# A helical minibinder against a DNA polymerase delta zinc-finger protein

The starting design is an 89-residue helical minibinder that lies along a methionine-rich helix of its target, a eukaryotic protein containing the C4-type zinc-finger domain of DNA polymerase delta. All structures and binding outcomes here come from computation, and none has been measured.

Target sequence: MKLRCSPMMMMMMMMKAVYLQMSHLSSLEERFSRLWTQCQRCQGSLHEDVLCTSRDCPIFYMRKKVQKDLNDQQRMVSRFGW

Starting binder: PEKREEIIEKIVIAAISFLRIMLGVKSPSELKSALEKVIDILAEVAEGGLTEEEVKKLIKKYFPGLENSPPVVEEFVKFILFVLKELSQ

A model of the two together, with the target as the first chain:
Amino acid sequence: MKLRCSPMMMMMMMMKAVYLQMSHLSSLEERFSRLWTQCQRCQGSLHEDVLCTSRDCPIFYMRKKVQKDLNDQQRMVSRFGW
Amino acid sequence: PEKREEIIEKIVIAAISFLRIMLGVKSPSELKSALEKVIDILAEVAEGGLTEEEVKKLIKKYFPGLENSPPVVEEFVKFILFVLKELSQ
């Protein structure tokens, strides 16, 4: 029996976890946007989608990693209706 | 422990839905501020001794923008009472 953790404290802990997850999503969105823009500049246009798949470019791998993390985080927060 | 966690998760989902739909919360920082206020309201109401009118005043204290929205305040009272009932199980 867990008599040390009140229902109110459990609720506070879960709400804190939720807003931290949403803040993390915002951070990932910003990181992806910055990487996307950097690749657009490399291609020569800020108005076109990034098409570069250079295997010699570390920015390409960073963009793909952040995209995956972003998609994973969006799925995690969706259970709360966000 | 499993039933309590499920109840708490249901309450959190309901709180986020209420804040988003009824109060127009749209950003993580707005959500954090609003959730902190809801917790404070719940703690004060949970102490007991408040009439419905006192609960409405408390809600308007934390959310002054609701002074001109009586139906939203009424729904907020219902939500507070629902949460406290679920937490008492």

On binder helix 1, R4, I8 and V12 cover the target between P7 and M15, while V12, I13 and I16 gather around target F80 and E9 forms a salt bridge with target R79. Helix 2 runs from P28 and L31, against target M22 and W82, to L42, against target M8 and M11. Helix 4 adds L87, beside target P7 and M11. Each trial mutates the best design so far, called the current lead, and is compared with it.

## The hydrophobic face and its ends

The first trial combines L42A and L87I, and predicted affinity is about unchanged. Alanine at 42 keeps target M8 but no longer reaches M11, and isoleucine at 87 trades target M11 for M8. Binder V83 picks up target M11, which may compensate. The starting design remains the lead.

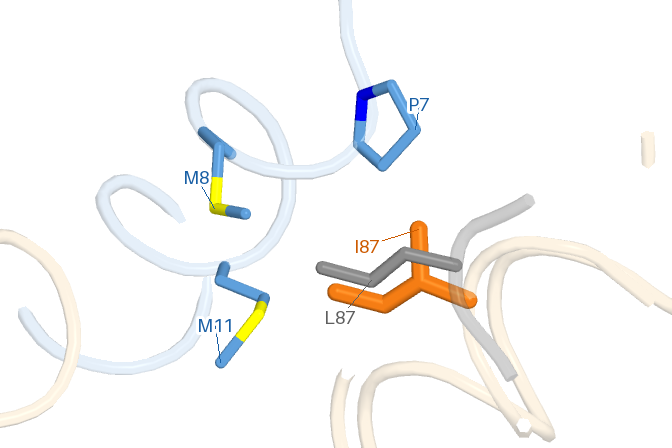
L87I beside target P7, M8 and M11, with the old side chain in gray, the new one in orange and target residues in blue. These views use one predicted model apiece and draw its polar contacts as dashes; only those that persist from model to model count as bonds in the text.

With L31W and I39V, the design is expected to be a weaker binder. No reliable pose emerges, so only the old contacts are known. Tryptophan may crowd the space L31 fills against target M22 and W82, or valine may fall short of target M12 and M15.

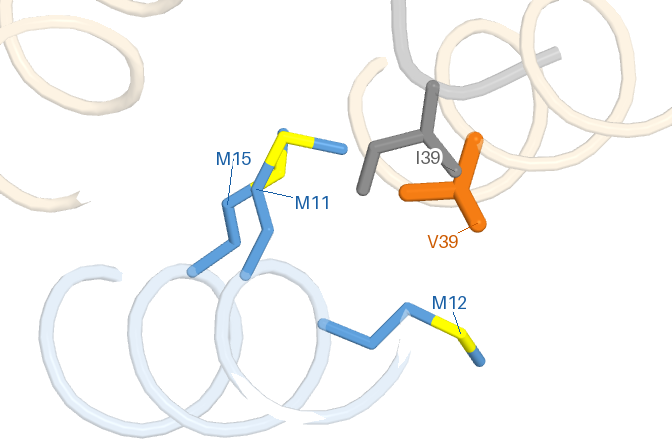
I39V with target M11, M12 and M15.

R4F and I16Y together give a predicted loss. Both put aromatic rings on helix 1, replacing side chains that rest on target M10 and F80, respectively. Bulk could be the difficulty, but the model cannot place this binder with confidence.

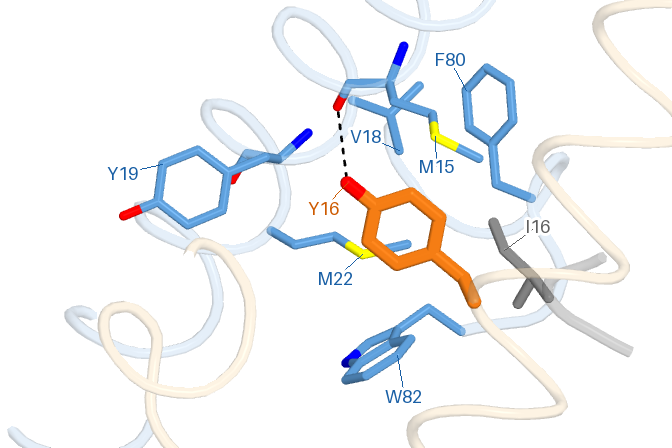
I16Y among target M15, V18, Y19, M22, F80 and W82.

Pairing I8M with L87F ranks worse. The original I8 sits among target P7, M10, M11 and M14, and L87 shares P7 and M11, so both mutations alter one patch. The resulting pose is too uncertain to show which is at fault.

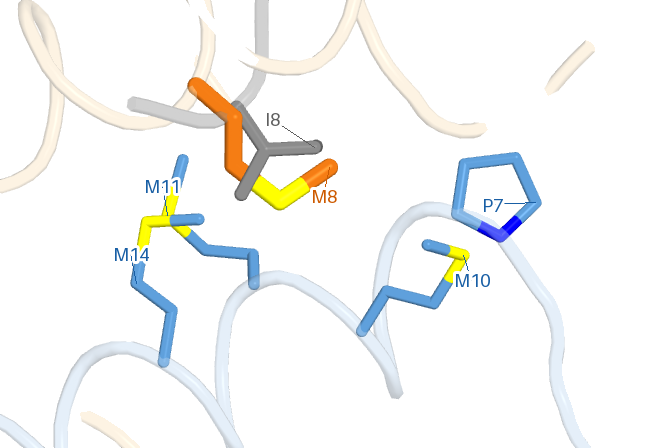
I8M with target P7, M10, M11 and M14.

P28S with L87F is predicted to bind far more tightly. Where proline lay on target M22 and W82, serine meets target L25 and S26 and hydrogen-bonds to E29, something a proline side chain cannot do. At the other end, phenylalanine keeps target P7 and M11 and adds M8.

The binder also settles differently. Its R4 moves from target M10 to P7, V25 gains target W82 and K32 gains target S23, while L35 and I39 lose target M15 and M12, respectively. A polar anchor at one end and broader packing at the other plausibly explain the gain, though neither mutation is tested alone. Both are carried forward in the new lead.

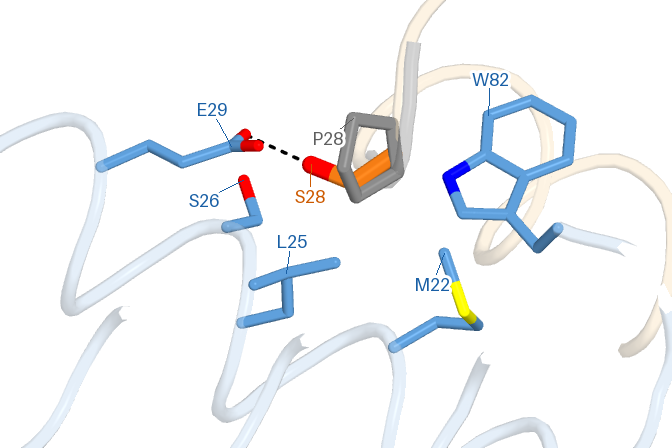
P28S with target M22, L25, S26, E29 and W82, the old binder laid onto the new pose.

## Helix 2, the adjoining loop and the patch around target M8

K26N and A43P leave predicted affinity essentially level. Binder loop position 26 only grazes target W82 with either side chain. Proline at 43 sits closer against target M12 than alanine does, while binder V83 loses target M8. Neither mutation is kept.

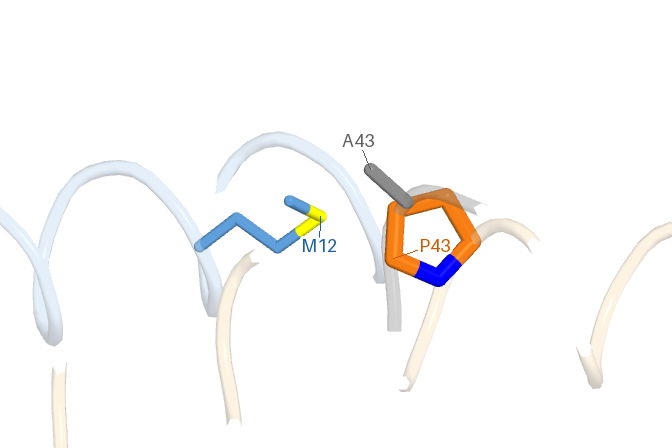
A43P next to target M12.

Predicted affinity decreases with E36D and F87E. The shorter aspartate still touches target Y19. Glutamate at 87 keeps target P7 and M8 and hydrogen-bonds to the M8 backbone, but loses M11. Reduced cover of that methionine may contribute, although the shortening at 36 could also matter.

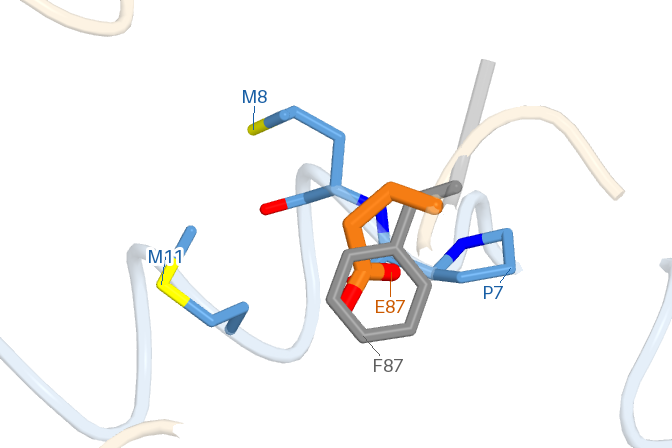
F87E with target P7, M8 and M11.

The combination of K26R and I39L ranks about level with the current lead and is not adopted. Arginine at 26 stays as peripheral to target W82 as lysine is. Leucine at 39 retains target M15 and K16 and adds M12, an extra contact that brings no evident benefit.

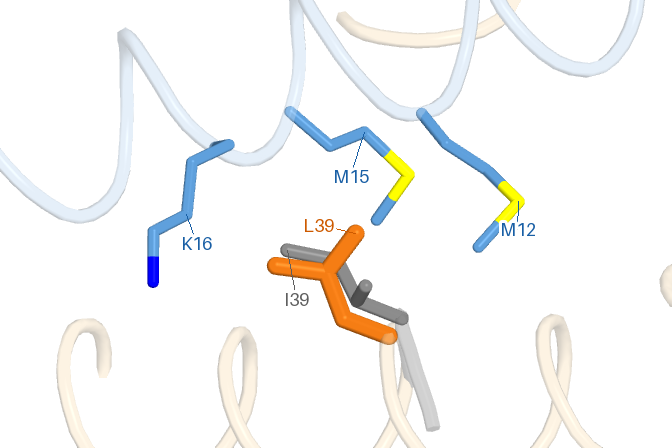
I39L with target M12, M15 and K16.

For I8T with F87E, little change in binding is predicted. Threonine, branched like isoleucine, preserves the contacts with target M10, M11 and M14. This time glutamate at 87 reaches target M11 as well as P7 and M8. An aromatic ring is therefore not essential there, and the earlier loss may reflect E36D or the missing M11 contact. The lead keeps I8 and F87.

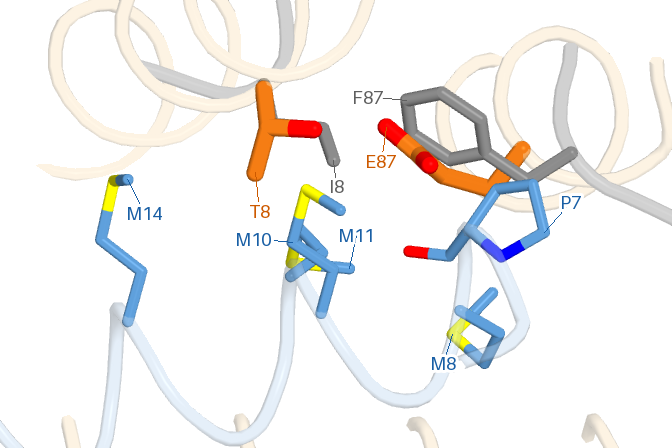
I8T and F87E with target P7, M8, M10, M11 and M14.

## Around target F80, W82 and M22

E5T and I13L produce a large predicted loss, with no dependable pose. In the current lead, E5 only brushes target M14, whereas I13 lies against target F80. The branching of isoleucine may matter beside that ring, or threonine may weaken helix 1, but no contacts are available to decide.

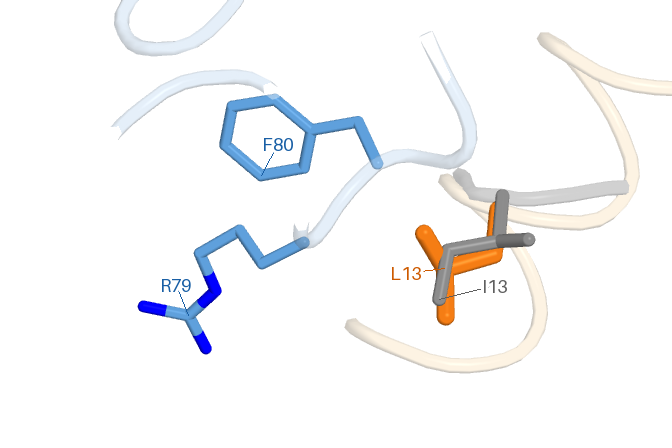
I13L beside target R79 and F80.

V25I with F79M is expected to bind about as well as the current lead, which stays. Isoleucine in the binder loop makes less contact with target W82 than valine does, and methionine at 79 gives up a marginal touch on target M11. Neither contact appears important.

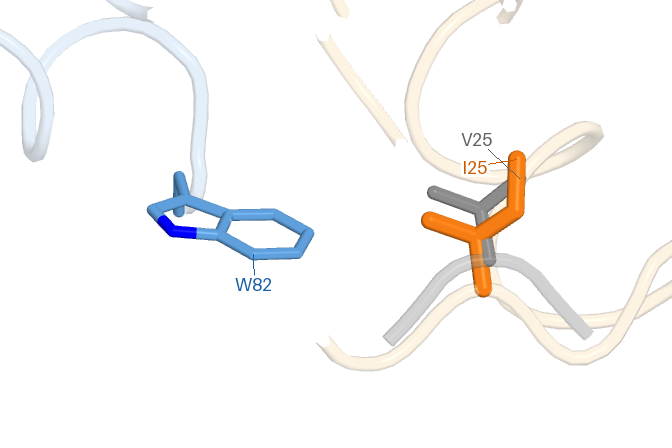
V25I beside target W82.

R20K and K32A make no appreciable difference to predicted affinity and are set aside. Lysine at 20 reproduces both roles of arginine, hydrogen-bonding to the backbone of target G81 and lying against W82. Alanine at 32 keeps target Y19 and exchanges S23 for M22, suggesting that a long, charged side chain is dispensable there.

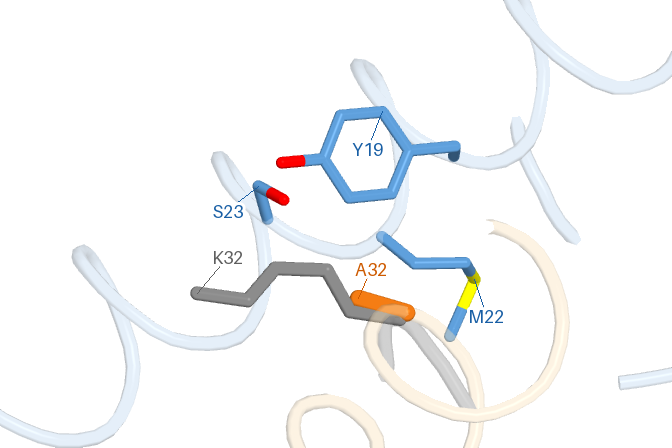
K32A with target Y19, M22 and S23.

With I8L and R20H, the design is predicted to bind far more weakly. Leucine keeps the same target methionines as I8. Histidine still meets target W82 but loses the G81 hydrogen bond, perhaps because it is shorter than arginine or lysine. Binder V12 and V83 also lose target M15 and M11, respectively, so disturbed packing could share the blame.

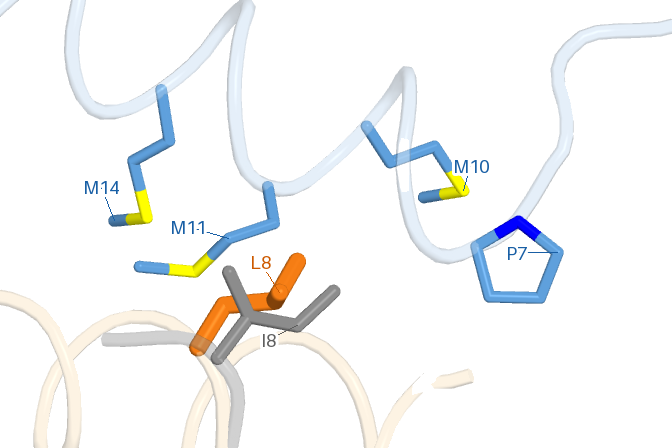
I8L with target P7, M10, M11 and M14.

The pair L31I and A46L ranks worse. Isoleucine still contacts target M22 and W82, and position 46 remains barely in reach of target M8. Nearby contacts shuffle: binder V12 trades target M15 for V18, and V25 leaves target W82. Branching close to the backbone may fit poorly at 31, but the contacts give no clear explanation.

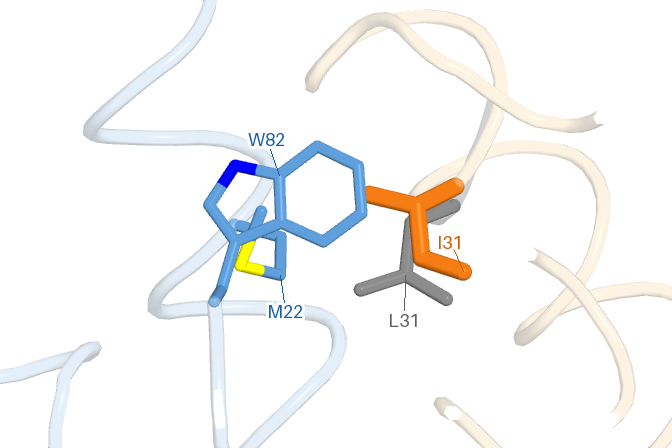
L31I with target M22 and W82.

## The salt bridge and the central face

Predicted affinity decreases sharply with E9W and F87W, and the binder's placement becomes uncertain. Tryptophan at 9 cannot form the salt bridge to target R79, and at 87 it may be too large for the patch of target P7, M8 and M11. Either could account for the result.

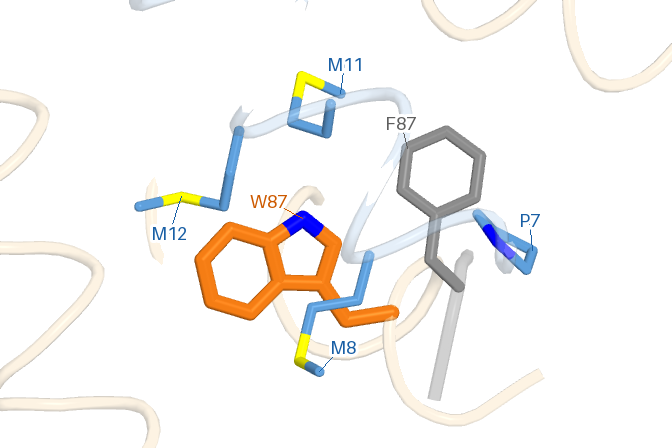
F87W with target P7, M8, M11 and M12.

K32P with F79I is expected to be a much weaker binder. Proline keeps target Y19 and S23 and adds M22, while isoleucine at 79 has no stable target contact. Binder V25 and L42 lose target W82 and M12, respectively. Since alanine at 32 and methionine at 79 are tolerated in other pairs, proline may be distorting this part of helix 2, or isoleucine may disturb the binder's own packing.

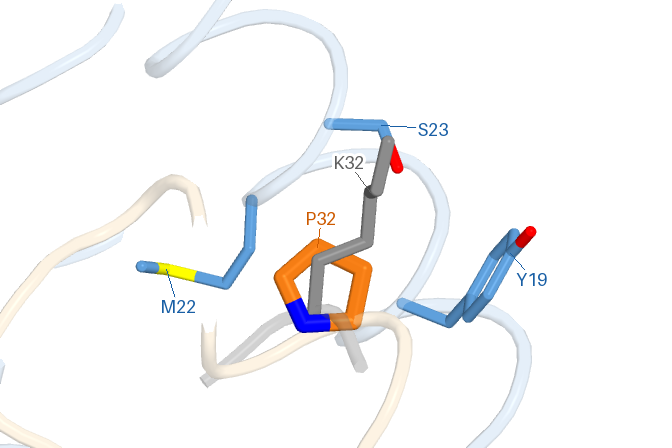
K32P with target Y19, M22 and S23.

V12I together with L31M gives a predicted gain. The extra carbon at 12 extends to target V18 while preserving M14, M15 and F80. Methionine at 31 keeps target M22 and W82, and its flexible, unbranched chain may fit between them more easily. Binder S28 gains a hydrogen bond to target W82, K32 gains target M22, and E9 shifts from target M14 to F80, while V25 loses target W82. The credit belongs to the pair, which enters the new lead.

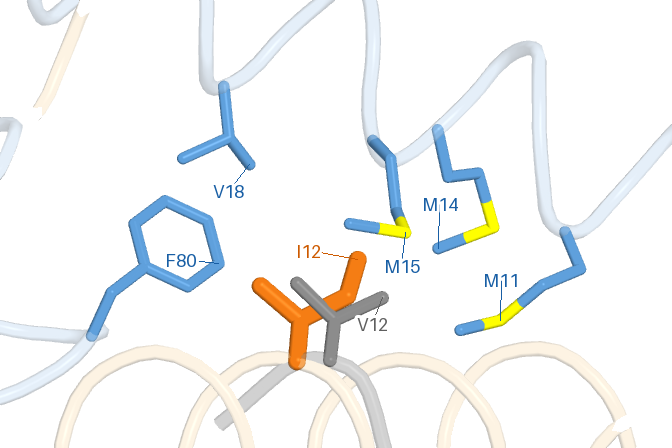
V12I among target M11, M14, M15, V18 and F80.

## What the target wants from a binder

The best design overall carries V12I, P28S, L31M and L87F. It ranks far better than the start and has a confidently predicted interface.

Final binder: PEKREEIIEKIIIAAISFLRIMLGVKSSSEMKSALEKVIDILAEVAEGGLTEEEVKKLIKKYFPGLENSPPVVEEFVKFILFVLKEFSQ

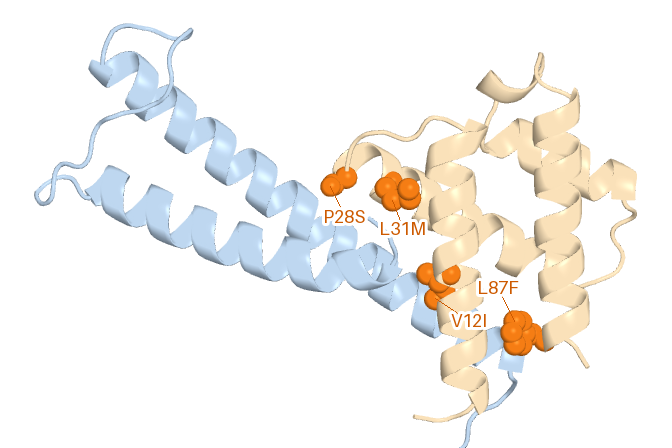
The final complex, with the target in pale blue, the binder in pale orange and side chains that differ from the start as orange spheres.

The predictions favor a continuous layer of medium-sized hydrophobic side chains. Binder I8, I12, I13 and I16 cover target M10, M11, M14, M15, V18 and F80. Binder M31 fits against target M22 and W82, L35 and I39 continue along the target helix, and F87 covers target P7, M8 and M11, although glutamate there and threonine at 8 are tolerated together.

Around this layer, the predictions favor a few polar anchors: a small hydrogen-bonding residue at binder position 28 for target E29 and W82, an acid at 9 for target R79, and arginine or lysine at 20 beside target G81 and W82. Binder loop positions 25 and 26 appear permissive.

They disfavor designs with new aromatic bulk at binder positions 4, 9, 16 or 31, tryptophan at 87, histidine at 20 or proline at 32. Even conservative swaps to leucine at 8 or 13, or isoleucine at 31, accompany predicted losses. Because every mutation is tested with a partner, these cautions apply most firmly to the combinations tried.